# Designing a minibinder against an HxlR family transcriptional regulator

The target is a bacterial HxlR family transcriptional regulator.

Target sequence: MACPTRELLDRVGSKWTVMIVLLLADLGERRFGELRRRMPGVSQKMLTQTLRQLQDDGLVSRRVEPSSPPAVHYELTRLGGTLVGPLRALKQWAEDNMTQVKAAGGSA

Starting binder sequence: MSKRELFKQGKEIAKEAQKQMENLIRKEAEAVAHDHDHDHSHERLAALERLRNFVRRFFGELYDWFDYLIENAKN

Every structure and every judgment about binding here is a computed prediction, not a measurement.

## Along the two binder helices

Problem: What happens when the binder's first helix takes Ala17→Arg and Leu24→Ile?

Solution: The calculation strongly disfavors this variant. Ala17 and Leu24 both rest on target Pro86, and neither replacement does: Arg17 reaches to target Ala89, while Ile24 keeps only target Thr82 and Leu83. Binder Trp65 also loses a hydrogen bond. A long, charged arginine may fit poorly where a methyl group sat, though the two mutations are not separated here.

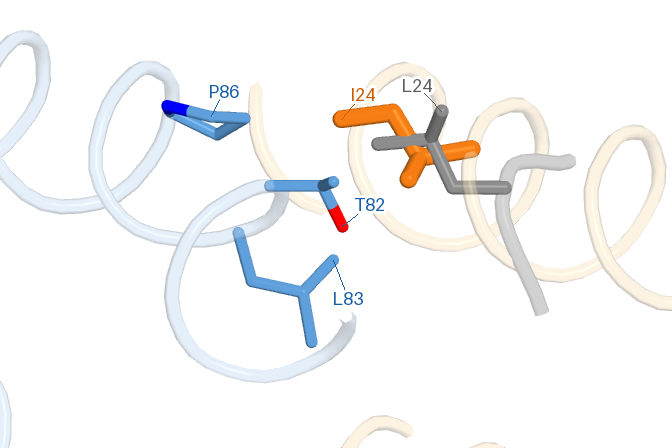
Leu24→Ile beside target Thr82, Leu83 and Pro86, with the old side chain gray, the new one orange and target residues blue. Dashes in these pictures mark polar contacts in a single prediction; some don't hold up in repeat predictions, and the text doesn't count them.

Problem: How does Phe66→Trp, in the second helix, compare with the incumbent, still the starting design?

Solution: It is far inferior by the score. Trp66 keeps phenylalanine's contacts with target Leu8 and Trp93 and adds Leu90. Yet binder Ile25, Glu28 and Arg50 each lose a distant contact, suggesting that the larger ring disturbs how the whole binder sits.

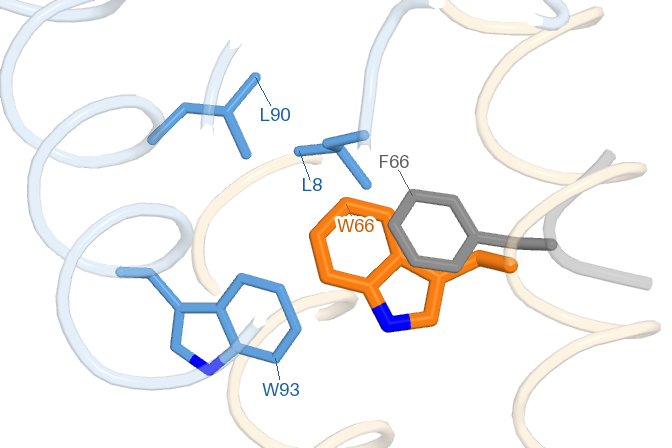
Phe66→Trp with target Leu8, Leu90 and Trp93.

Problem: What comes of combining Ile13→Glu, Ala17→Asp, Met21→Tyr and Glu61→Ile?

Solution: The set is predicted to be severely damaging, and no reliable binding mode emerges. In the incumbent, Ile13, Ala17 and Met21 cover a nonpolar target stretch from Leu83 to Trp93, while Glu61 hydrogen-bonds to the backbone of target Gly13. Burying two carboxylates on that stretch is probably costly, and isoleucine's side chain cannot hydrogen-bond.

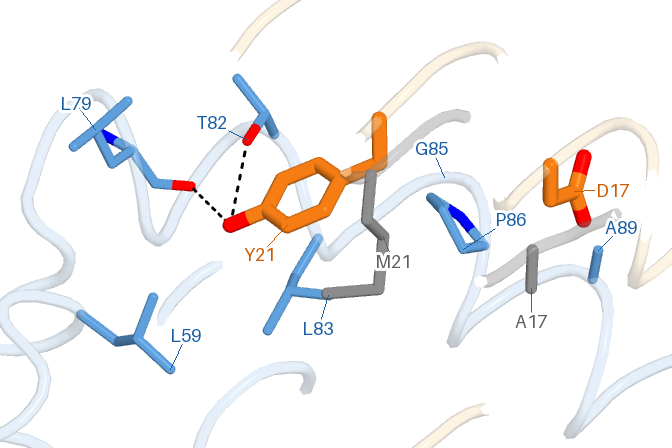
Met21→Tyr and Ala17→Asp near target Leu83, Pro86 and Ala89.

Problem: What does Trp65→Phe do in the second helix?

Solution: The calculation disfavors it. Both rings lie against target Leu8 and Arg11, but only tryptophan has an NH to donate to the Leu8 backbone. Losing that bond plausibly outweighs the contacts that binder Phe58 and Leu62 pick up.

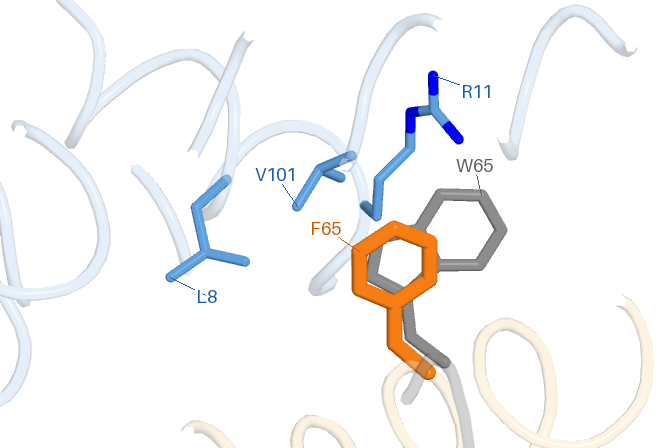
Trp65→Phe with target Leu8, Arg11 and Val101.

Problem: And if Trp65→Phe comes with Glu28→Ala?

Solution: This variant is far inferior by the score, with no dependable placement on the target. Glu28 forms a salt bridge with target Arg78 and touches Leu79, and alanine is uncharged and much shorter. Since Phe65 alone does less harm, trimming position 28 appears to add to the damage.

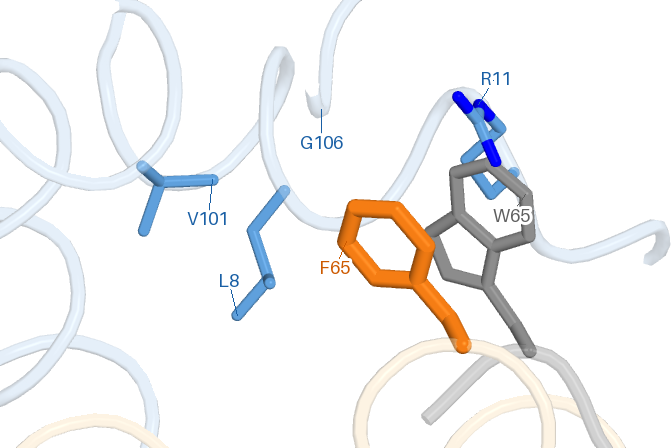
Trp65→Phe amid target Leu8, Arg11, Val101 and Gly106.

Problem: How does the binder respond to Glu28→Arg, Phe54→Trp, Phe58→Pro and Phe59→Gly?

Solution: The calculation heavily disfavors them and cannot place the binder with confidence. In the incumbent, Phe54 meets target Ser14 and Thr17, Phe58 nestles among target Leu9, Val12 and Val18, and Phe59 just grazes target Leu87. Adjacent proline and glycine probably destabilize the second helix, while Arg28 would face a like charge in target Arg78.

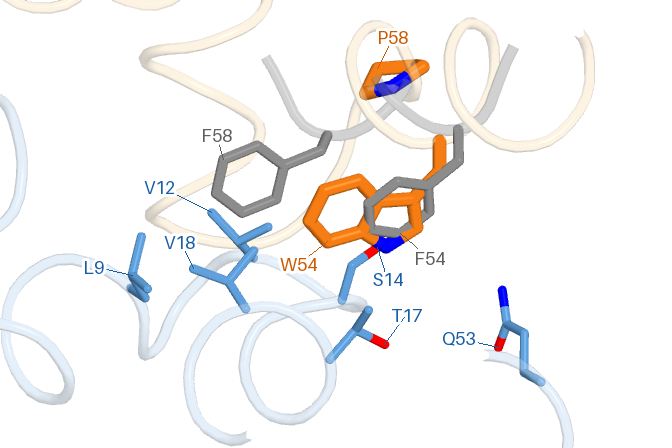
Phe54→Trp and Phe58→Pro, overlaid on the incumbent's pose, near target Leu9, Val12, Ser14, Thr17 and Val18.

Problem: What about Glu28→Arg paired with Phe58→Trp?

Solution: These mutations are predicted to be highly damaging, again leaving the binding mode uncertain. Arginine could turn the attraction to target Arg78 into repulsion, and tryptophan may overfill the nonpolar site formed by target Leu9, Val12 and Val18. Either could be responsible.

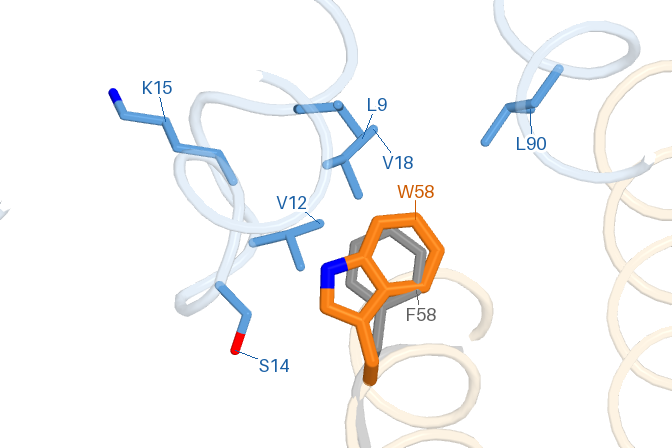
Phe58→Trp among target Leu9, Val12, Val18 and Leu90.

Problem: What follows from Leu6→Ile and Leu24→Ile, both in the first helix?

Solution: The pair is favored by the calculation and passes into the new incumbent. Ile6 holds target Trp93 and Asn97 but leaves Val101; Ile24 keeps target Thr82, Leu83 and Pro86. Both preserve nonpolar bulk, but the contacts do not explain the gain. Ile24's presence here does cast suspicion on Arg17 in the first variant.

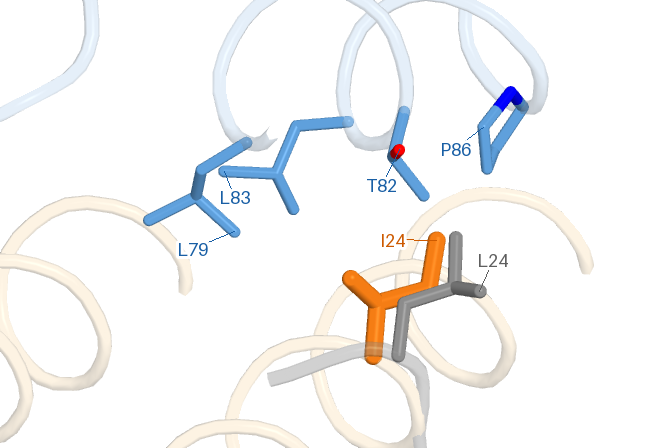
Leu24→Ile with target Leu79, Thr82, Leu83 and Pro86.

## The target loop around Val12 and the binder's core

Problem: How does Glu61→Tyr fare against the target's loop?

Solution: It is inferior by the score. Tyrosine still touches target Val12 but gives up glutamate's hydrogen bond to the Gly13 backbone. Binder Trp65 loses its bond to target Leu8 as well, and binder Leu51 leaves target Leu83. The loop's exposed backbone seems better served by a carboxylate than by a ring.

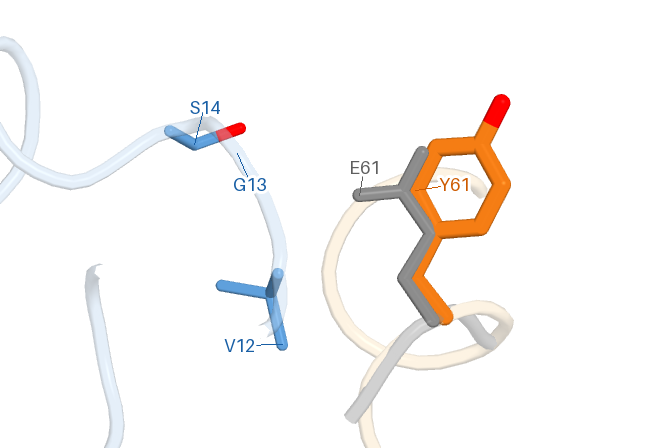
Glu61→Tyr beside target Val12, Gly13 and Ser14.

Problem: What is the effect of Phe7→Tyr, Ala14→Ile, Phe58→Arg and Leu69→Lys?

Solution: The calculation strongly disfavors the variant, and the binder shifts on the target. Arg58 retains only Val12 of phenylalanine's three target partners. Tyr7 trades target Trp93 and Val101 for Met98, Ile14 presses on target Leu90, which alanine scarcely reached, and position 69 makes no lasting target contact either way. A charge in the nonpolar site at 58 is a likely culprit, though not an isolated one.

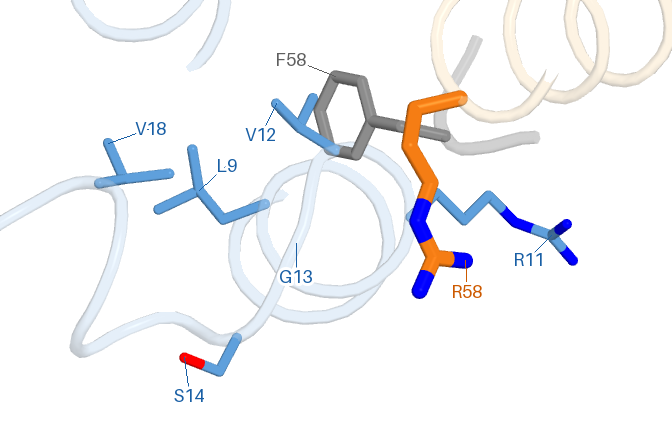
Phe58→Arg near target Leu9, Val12, Ser14 and Val18.

## Target Asp57 and the helix from Leu79 to Trp93

Problem: Where do Ala17→Glu, Glu28→Trp, Arg50→Asn and Phe54→Asn lead?

Solution: They are predicted to be severely damaging, and no trustworthy complex results. The mutations remove the charges behind two salt bridges, Glu28 to target Arg78 and Arg50 to target Asp57. They also take a ring away from target Ser14 and Thr17 and put a charge where alanine meets target Pro86. Any of these might contribute.

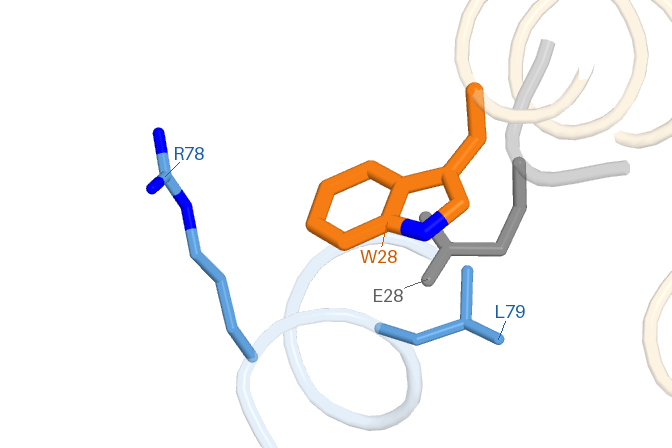
Glu28→Trp with target Arg78 and Leu79.

Problem: Does moving one methyl group, as in Leu51→Ile, matter?

Solution: This variant is superior by the score and becomes the incumbent. Leucine touches target Leu59 and Leu83, whereas isoleucine touches Leu59 and Asp57. Branching nearer the backbone may fit better beside Asp57, the salt-bridge partner of neighboring binder Arg50.

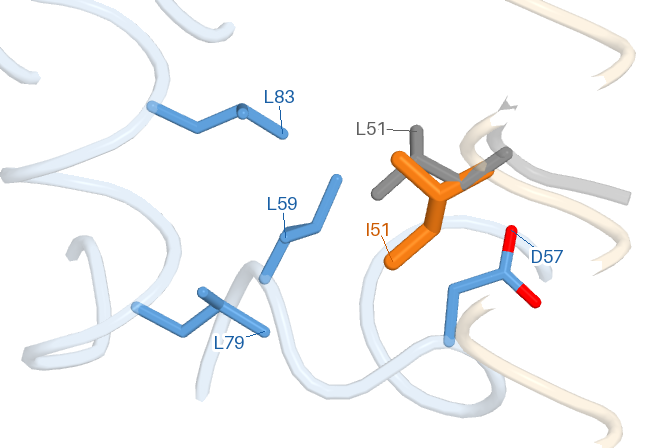
Leu51→Ile among target Asp57, Leu59, Leu79 and Leu83.

Problem: What results from Phe7→Leu, Ile13→Val, Glu28→His and Phe66→Tyr?

Solution: The combination is predicted to be advantageous, and all four mutations carry forward. Leu7 keeps target Trp93 and Val101, Val13 keeps target Ala89 and Trp93 but releases Leu90, and Tyr66 stays on target Leu8 and Trp93. His28 remains against target Leu79, exchanging the Arg78 salt bridge for a hydrogen bond to target Thr82.

Elsewhere, binder Lys3 bonds to the backbone of target Ala103, binder Leu48 reaches target Leu79, and binder Phe58 reaches target Leu90, while binder Ile6 and Ile25 each lose an interaction. Smaller side chains may let the helices settle, but no single mutation can claim the credit.

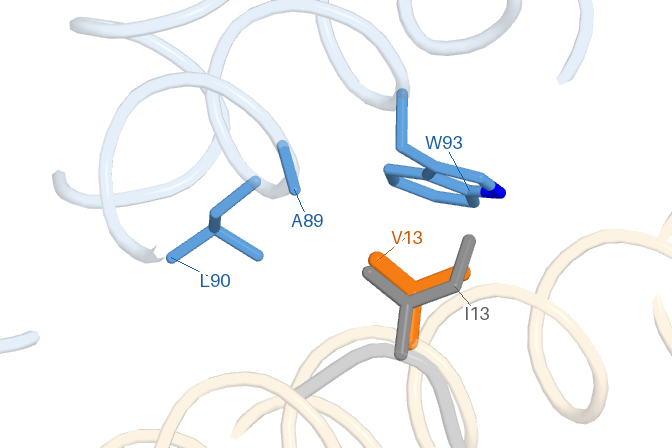
Ile13→Val with target Ala89, Leu90 and Trp93.

Problem: How is Met21→Phe received in the middle of the first helix?

Solution: It is disfavored by the calculation. Both side chains contact target Leu83, Pro86 and Leu87, so the local contacts offer no explanation. Binder Phe54 does lose target Val18, hinting that a rigid ring is harder to accommodate than flexible methionine.

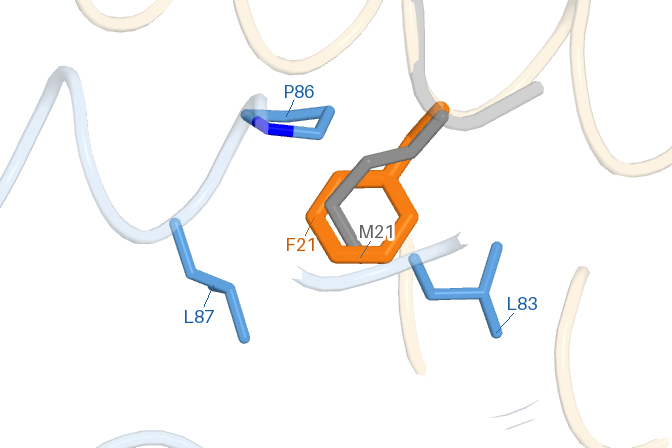
Met21→Phe against target Leu83, Pro86 and Leu87.

## The second helix, from target Gly13 to Leu59

Problem: What does Glu61→Val do at the target's loop?

Solution: The mutation is predicted to be damaging. Valine gains a contact with target Val12 but forfeits the hydrogen bond to the Gly13 backbone. Binder Trp65 again loses its bond to target Leu8, and binder Tyr66 slips off that residue. With tyrosine and valine both losing the same bonds, glutamate appears to help anchor this helix.

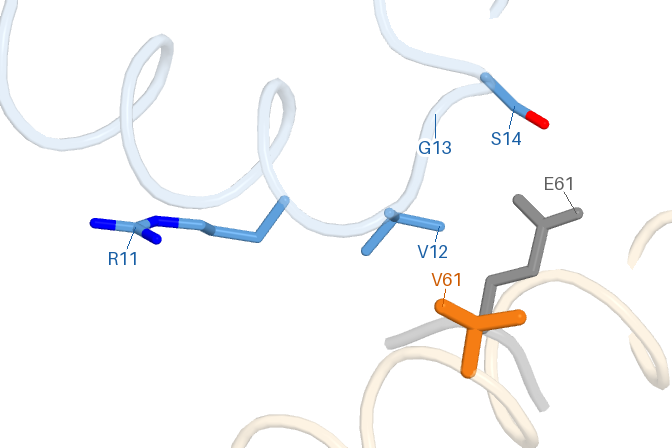
Glu61→Val beside target Arg11, Val12, Gly13 and Ser14.

Problem: How does Ile51→Leu behave in the current background?

Solution: The reversion is inferior by the score. Leucine keeps target Leu59 and regains Leu83 but leaves Asp57. Binder Ala47 also leaves Asp57, and binder His28 loses its bond to target Thr82. The preference for isoleucine thus holds in two backgrounds.

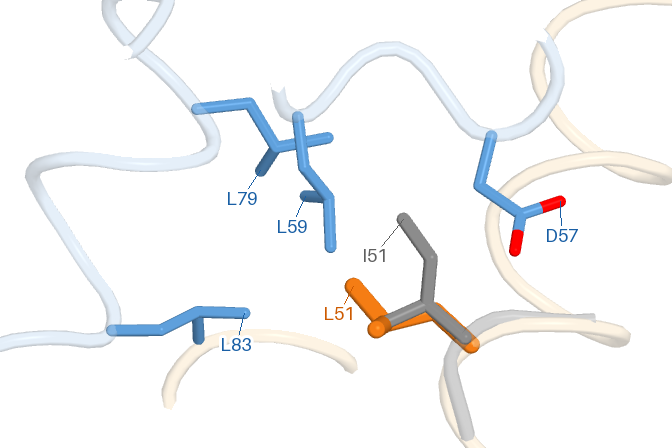
Ile51→Leu with target Asp57, Leu59, Leu79 and Leu83.

## The whole interface

The best design carries Leu6→Ile, Phe7→Leu, Ile13→Val, Leu24→Ile, Glu28→His, Leu51→Ile and Phe66→Tyr. It is far superior to the start by the score, and its interface is predicted with confidence.

Final binder sequence: MSKREILKQGKEVAKEAQKQMENIIRKHAEAVAHDHDHDHSHERLAALERIRNFVRRFFGELYDWYDYLIENAKN

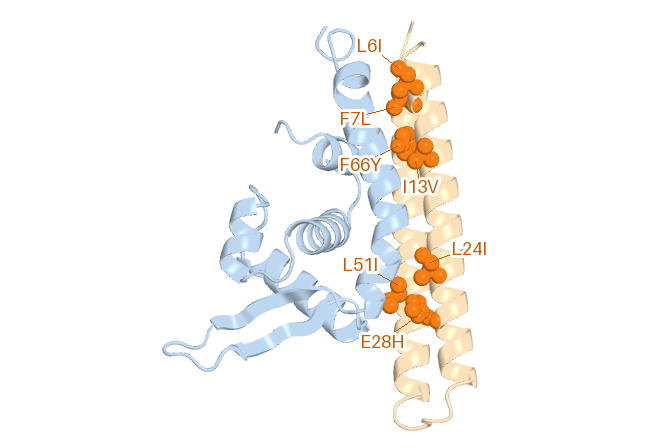
The final complex, with the target pale blue, the binder pale orange and side chains that differ from the start as orange spheres.

Along the binder's first helix, the predictions favor modest nonpolar side chains: Ile6, Leu7 and Val13 around target Trp93, and Ala17, flexible Met21 and Ile24 around target Pro86. Position 28 can be glutamate paired with target Arg78, although the best design has histidine bonded to target Thr82.

On the second helix, they favor Ile51 beside target Asp57 and Leu59, and retain Arg50's salt bridge to Asp57. Binder Phe54, Phe58 and Leu62 cover the patch around target Val12 and Val18, and position 66 takes tyrosine or phenylalanine. Glu61 and Trp65 supply hydrogen bonds to the target backbone, and every tested replacement of either is disfavored.

The calculations argue against larger or stiffer rings, namely Trp66 and Phe21. More tentatively, because these appear only in combinations, they warn against charges at 13, 17 or 58, arginine or alanine at 28, and proline or glycine in the middle of the second helix.